The surface our binder covered was a short strand near the target's C-terminus, together with the loops around it and the start of a helix. It offered hydrophobic side chains, exposed backbone and several acidic groups. The target was a ChrR-like cupin domain-containing protein from Pseudomonadota, and the binder was a nanobody. All the structures and binding outcomes you'll meet were estimated by computation, and none was measured.

The target's sequence: MTVYQFDESNIRWHTIEGFDHLSYFIYEVDEINKGVDLLFKFSANQKIALHRHKANYRTLVVQGELRIYRPNGELKEIRPVGSYVATDAGGEPHTEGGGDQDVVVFFSNRNVADVIYEILDDDLQPIATFGLPEFKALLKAQST

The starting nanobody: EVQLVESGGGLVQAGGSLRLSCVASGIILEDRLLAWYRQPPGNERDWVATIYLERRIYADSVKGRFTVSRDNAKNTLYLQMNSLEPEDTATYYCWDFQTDIWGQGTLVTVSS

Predicted complex (target, then binder):
Amino acid sequence: MTVYQFDESNIRWHTIEGFDHLSYFIYEVDEINKGVDLLFKFSANQKIALHRHKANYRTLVVQGELRIYRPNGELKEIRPVGSYVATDAGGEPHTEGGGDQDVVVFFSNRNVADVIYEILDDDLQPIATFGLPEFKALLKAQST
Amino acid sequence: EVQLVESGGGLVQAGGSLRLSCVASGIILEDRLLAWYRQPPGNERDWVATIYLERRIYADSVKGRFTVSRDNAKNTLYLQMNSLEPEDTATYYCWDFQTDIWGQGTLVTVSS
């Protein structure tokens, strides 16, 4: 009997300097229809940078479990493998990470006006932004 | 050794202008996420501006008055501060996100 495992053998993970506990693989940056489809892998027992979503998005947990935290560190939600959630832009700030093992999550960002993520400091100031231009640059770097 | 060294602070009258510089050694500033923060006397450090790739973003309190920029040939980060107000009085710091290294700060005093 075969136990489910997400096959990562065809995925070449990439990192962004300074953004700890996160790897990505971009499937598509669609500048015409204003969307970005990608995988994120978040490290086990860690939290990525605090952020706010500025675009509508969908998530599907494809391996592990996704732990979502409020800015104060309080655990808000756990999403097991197979969880699909649709979320509108403008939600509350949060951070996330893996459980006892790394989590792999498919993200489909849609209806992107410009910014997809605001990166926040401890005072919730939007100290950096990622949008279509940034993901286009990351996709170009991924192909080299 | 990575170092960030701010300069250009001083005393200026309200409505005046200053340009702050942050010279880096031990790292190359091109394509890095870099920020200016400020700490008013007796208060916590506040974010001012960030430059990353082609984006420049600003705290609401400084939008339209401050401009962050980078000169890659000089490996220097700048903050152009115009229309200064007494509330802009603070020690200004540059910061590199990747290394979490801060400069020593440069004091800006804006008088009435």

Numbering runs sequentially along each chain, without an antibody scheme.

At the outset, the binder's W47, T50, I57 and W95 gathered around the target's I127, while L33 and F97 lay against the target's F19. The binder's R55 formed salt bridges with the target's D114 and E134 and a hydrogen bond to its T129. Each mutant was made from the best design so far, which I'll call the working design, and compared with it.

Here's what D31G/Y52W/I57L did to this binder: it raised the predicted affinity. In CDR2, tyrosine 52 had rested on the target's F130, and the larger tryptophan reached F19 and E134 too. Leucine 57 kept isoleucine's contacts with the target's I127 and A128. In CDR1, G31 just grazed the target's E17, and its neighbor R32 gained a salt bridge to that glutamate. Broader packing and one less acid near E17 may both have helped. This became the working design.

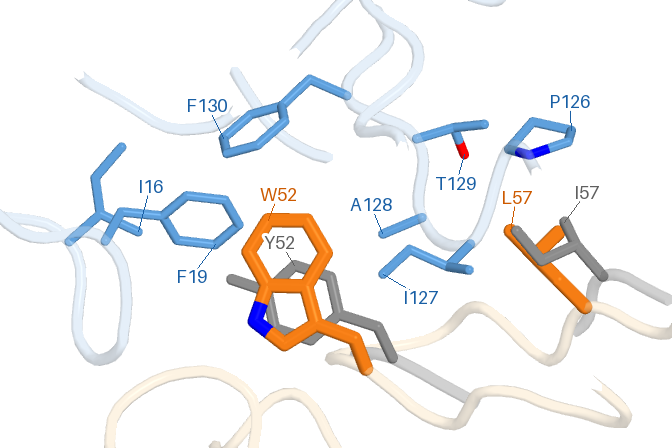
Y52W and I57L near the target's F19, I127, A128 and F130, with old side chains gray, new ones orange and target residues blue. Only one of the repeated predictions is pictured each time, with dashes for its possible hydrogen bonds; a bond that most other predictions lack is treated as absent in the text.

Note that G31K/L57Y/W95F was expected to weaken the complex greatly. No reliable binding arrangement emerged, so we can reason only from the old contacts. The binder's L57 and, in CDR3, W95 had both touched the target's I127. Enlarging one and shrinking the other may have spoiled that fit, though the lysine at 31 could also have contributed.

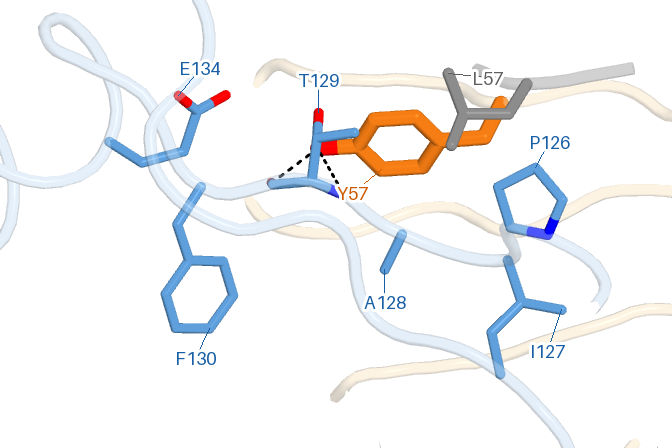
L57Y beside the target's I127, A128 and T129.

The predicted grip of the L33I/L53I mutant loosened sharply, and its position on the target became uncertain. In CDR1, L33 had lain against the target's F19 and A128, while L53 in CDR2 only brushed E134. Isoleucine is the same size as leucine but branches closer to the backbone, so shape may have mattered at one or both sites.

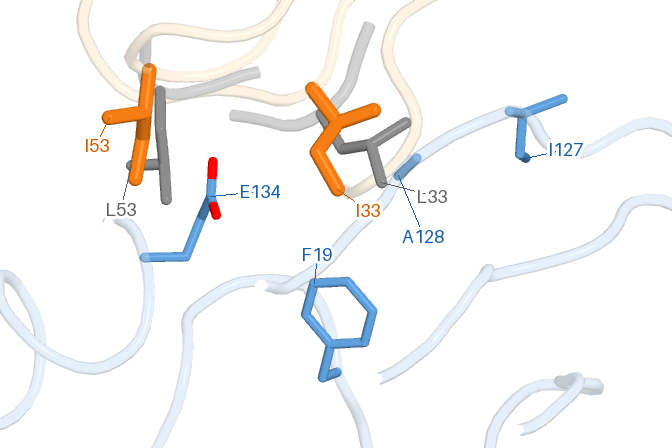
L33I and L53I with the target's F19, A128 and E134.

With G31Y/T50Y, predicted affinity fell steeply, and the binder could not be placed with confidence. T50, in CDR2, had sat against the target's I127 and hydrogen-bonded to its backbone. Tyrosine also has a hydroxyl, but at the far end of a ring, so it probably could not make the same bond. The new bulk at 31 was another possible cause.

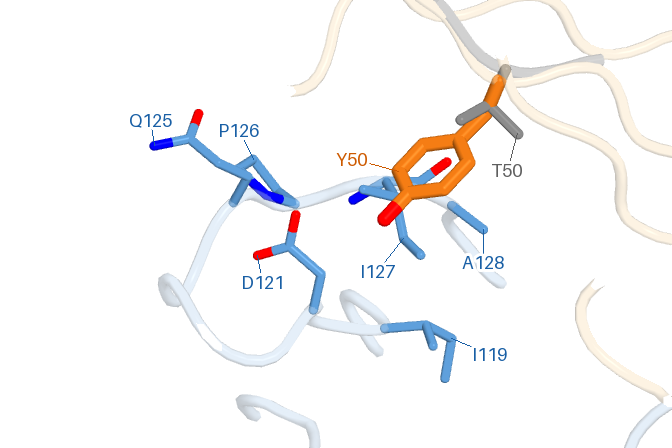
T50Y, laid onto the earlier design's pose, near the target's P126, I127 and A128.

G31A/T50R was likewise expected to weaken the complex severely, and gave no dependable model. The addition at 31 was only a methyl group this time, which pointed suspicion toward position 50. A long, charged arginine seems ill suited to threonine's close seat on the target's I127, although the changes were not tested apart.

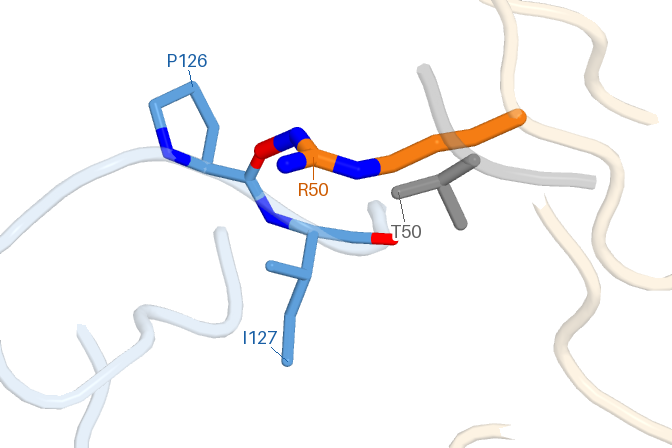
T50R beside the target's P126 and I127.

The modelled grip of W52Y/F97Y was about the same as the working design's. Tyrosine 52 gave up the target's E134 but held F19 and F130. In CDR3, tyrosine 97 stayed on the target's G18 and F19 and traded I119 for I127. Similar rings apparently did similar jobs, and we stayed with the working design.

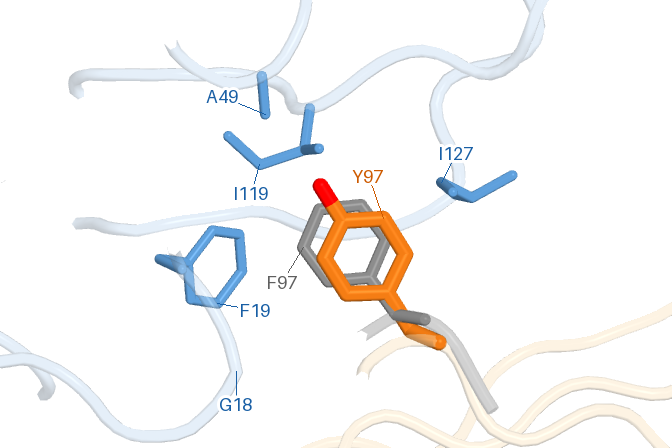
F97Y among the target's G18, F19, I119 and I127.

Here's what W52F/L57T did: it lowered the predicted affinity. Phenylalanine 52 kept the same partners that tyrosine had just kept, the target's F19 and F130. Threonine 57 gained a hydrogen bond to the backbone of the target's I127 but lost leucine's packing on I127 and A128. The likelier explanation is that the new bond did not repay the lost hydrophobic contact.

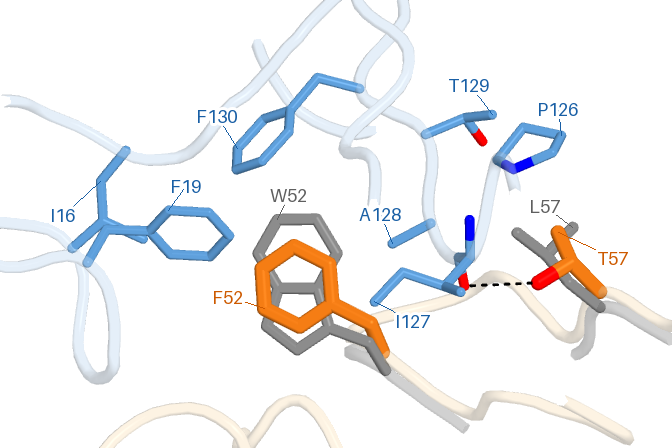
W52F and L57T near the target's F19, I127, A128 and F130.

E30D/Q98S was expected to strengthen the complex. In CDR3, glutamine 98 had leaned on the target's G18, whereas the shorter serine settled against E17 and hydrogen-bonded to it. A hydroxyl is a good partner for a carboxylate, so this plausibly outweighed the contacts lost between the binder's Y37 and F97 and the target's D121 and I119. Position 30 had no lasting contact before or after. Both changes joined the working design.

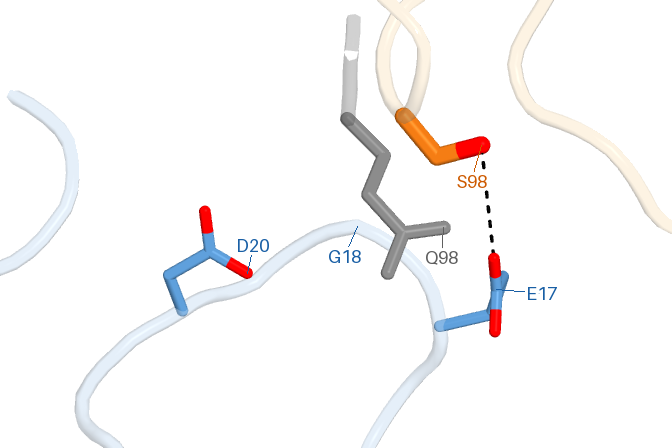
Q98S beside the target's E17, G18 and D20.

The computed grip of the L53P/S98E mutant loosened. Proline 53 still touched the target's E134, as leucine had. Glutamate 98, however, gave up serine's hydrogen bond and put a negative charge next to the target's E17. Repulsion was the natural suspect, though proline may also have strained CDR2.

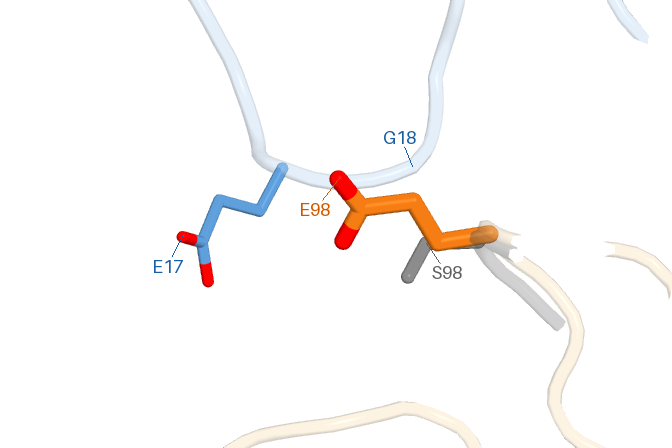
S98E next to the target's E17 and G18.

For W52K/F97Y, predicted affinity dropped a long way, and the binder moved to a different pose. Lysine 52 left the target's F19 and F130 for a salt bridge with D123, while tyrosine 97 ended up by the target's P71, N72 and E92. That tyrosine had been tolerated earlier, so losing the aromatic ring at 52 was the more likely cause.

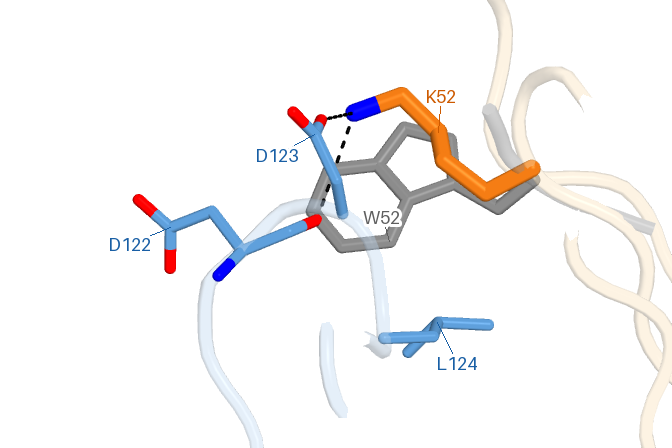
W52K near the target's D122, D123 and L124, with the old binder laid onto the new pose.

R55H/W95L was expected to leave a far weaker complex, and no convincing arrangement was found. Histidine is shorter than arginine and mostly uncharged, so it could hardly span the target's D114 and E134 from CDR2. Leucine 95 also offered less surface to the target's I127 than tryptophan had. Either loss might have been enough.

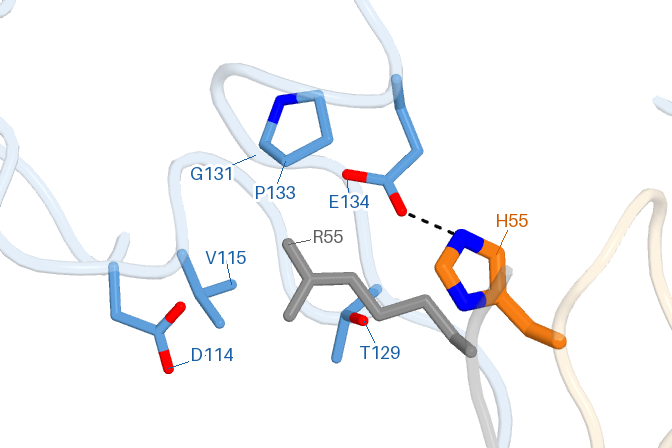
R55H near the target's D114, T129 and E134.

The predicted grip of the R56E/F97R mutant tightened. Arginine 97 kept phenylalanine's packing on the target's G18 and F19 and added a hydrogen bond to the G18 backbone. That suits a side chain with a hydrocarbon stem and a tip that donates hydrogen bonds. Position 56 made no stable contact in either form, though the nearby binder residue E54 now touched the target's P133, so an indirect effect was possible. This became the working design.

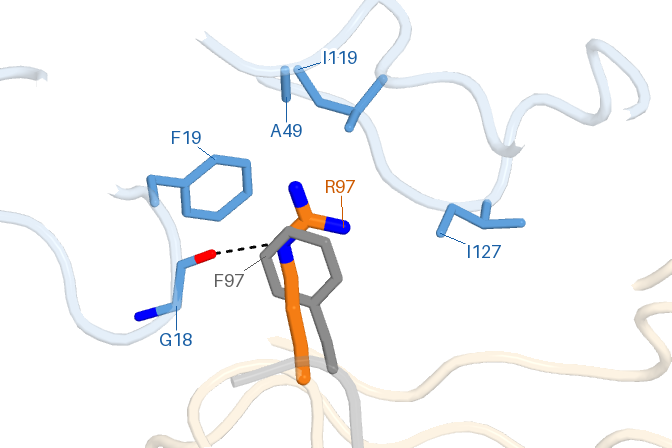
F97R among the target's G18, F19, I119 and I127.

Here's what R55S/R97Y did: it cut the predicted affinity heavily. Serine 55 could still hydrogen-bond to the target's E134, but the salt bridges and the bond to T129 were gone. Tyrosine 97 lay on the target's G18, F19 and I127 without arginine's backbone bond. Extra packing from the binder's W52, L53 and L57 apparently could not replace those polar links.

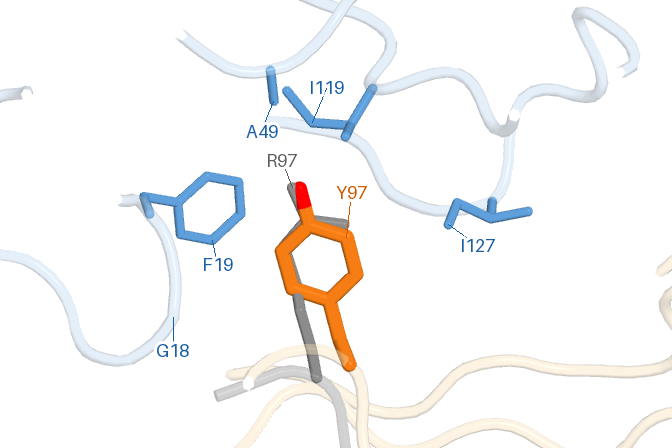
R97Y with the target's G18, F19 and I127.

L57F/R97I was also expected to weaken the complex considerably. Isoleucine 97 kept only its touch on the target's G18, losing F19 and the hydrogen bond. Phenylalanine 57 spread from the target's A128 onto T129, and the binder's unchanged R55 lost its links to T129 and D114. The ring may have crowded that arginine, so the damage could have come from both changes.

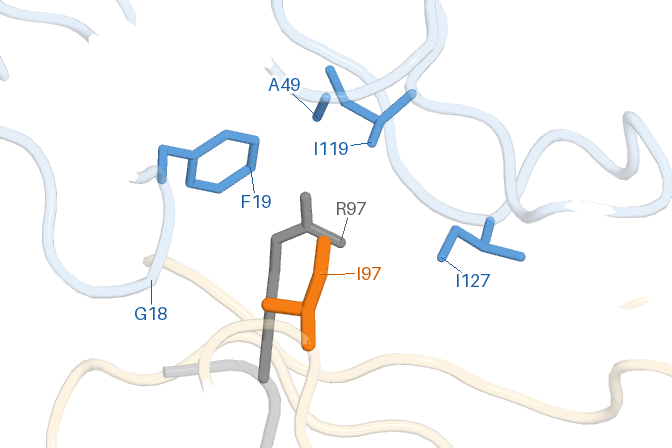
R97I beside the target's G18 and F19.

The modelled grip of L53M/R97G slackened drastically, leaving no trustworthy placement. Glycine removed the whole side chain that had engaged the target's G18 and F19, and probably made CDR3 more flexible. Methionine for leucine, beside the target's E134, looked milder, but its share was unknown.

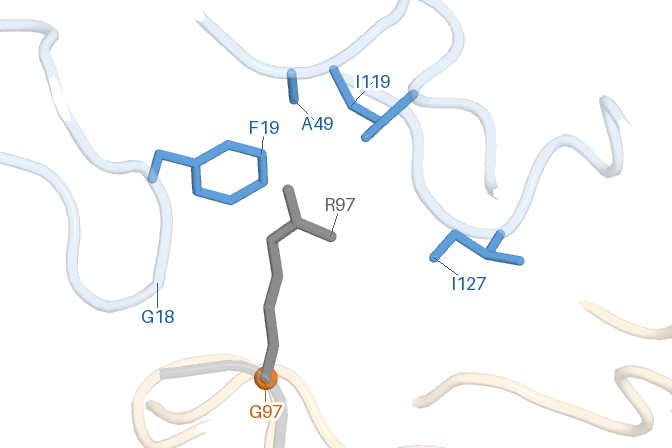
R97G, laid onto the earlier design's pose, near the target's G18 and F19.

With L33K/T50S/R55K, predicted affinity fell far, and again the binding position was unresolved. Lysine 33 put a charge where leucine had met the target's F19 and A128. Serine 50 kept a hydroxyl but lacked threonine's methyl beside the target's I127. Lysine 55 kept the charge without arginine's broad, forked tip. Any of these could have hurt.

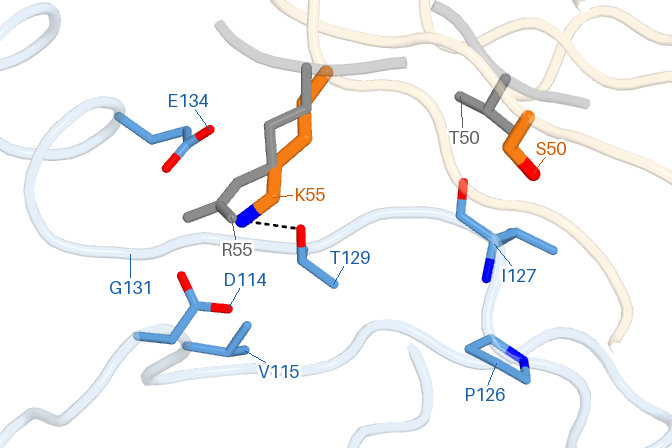
R55K and T50S near the target's D114, I127, T129 and E134.

R32T/R55L was expected to make the complex much weaker. Threonine 32 touched the target's E17 without a salt bridge, and the binder's S98 lost its hydrogen bond there too. Leucine 55 rested on the target's A128 and T129 but had no charge to offer D114 or E134. Giving up charge pairing at both ends of the site probably explained the loss.

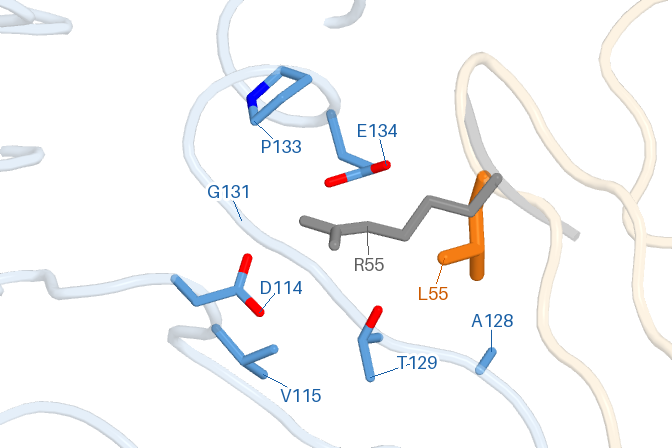
R55L near the target's D114, A128, T129 and E134.

The best design overall was therefore the one carrying E30D/D31G/Y52W/R56E/I57L/F97R/Q98S. It had a confidently modelled interface and was predicted to bind far better than the start.

Its sequence: EVQLVESGGGLVQAGGSLRLSCVASGIILDGRLLAWYRQPPGNERDWVATIWLERELYADSVKGRFTVSRDNAKNTLYLQMNSLEPEDTATYYCWDRSTDIWGQGTLVTVSS

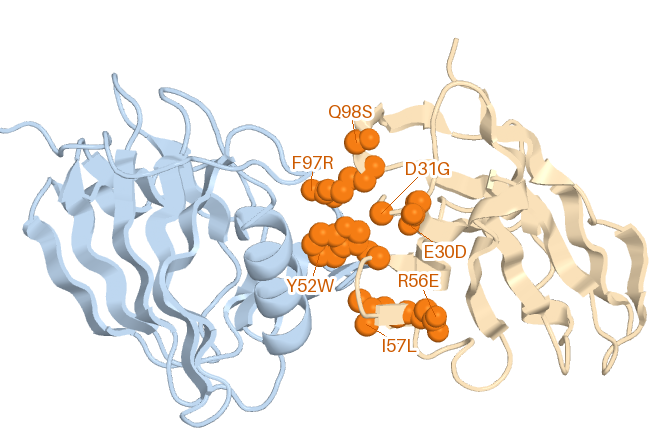
The whole final complex, with the target pale blue, the binder pale orange and side chains that differ from the start as orange spheres.

So what did this target want from a binder? Because the changes came in groups, the preferences at single positions are inferences. In the middle of the site, the predictions favored close hydrophobic packing: an aromatic ring at binder position 52 against the target's F19 and F130, leucines at 33 and 57 by its A128, and W47 and W95 on its I127. They also favored the small T50, bonded to the I127 backbone.

Around the edge, they favored positive charges and hydrogen-bond donors. The binder's R55 joined the target's D114, T129 and E134, and every mutant that replaced it fared far worse, even the one with lysine. The binder's R32 and S98 engaged the target's E17, while R97 both packed on its G18 and F19 and bonded to the G18 backbone.

The predictions argued against bulk at binder position 50, a charge in place of hydrophobic contact at 33 or 52, a smaller side chain at 95, a large ring or a short polar group at 57, and an acid at 98 facing the target's E17.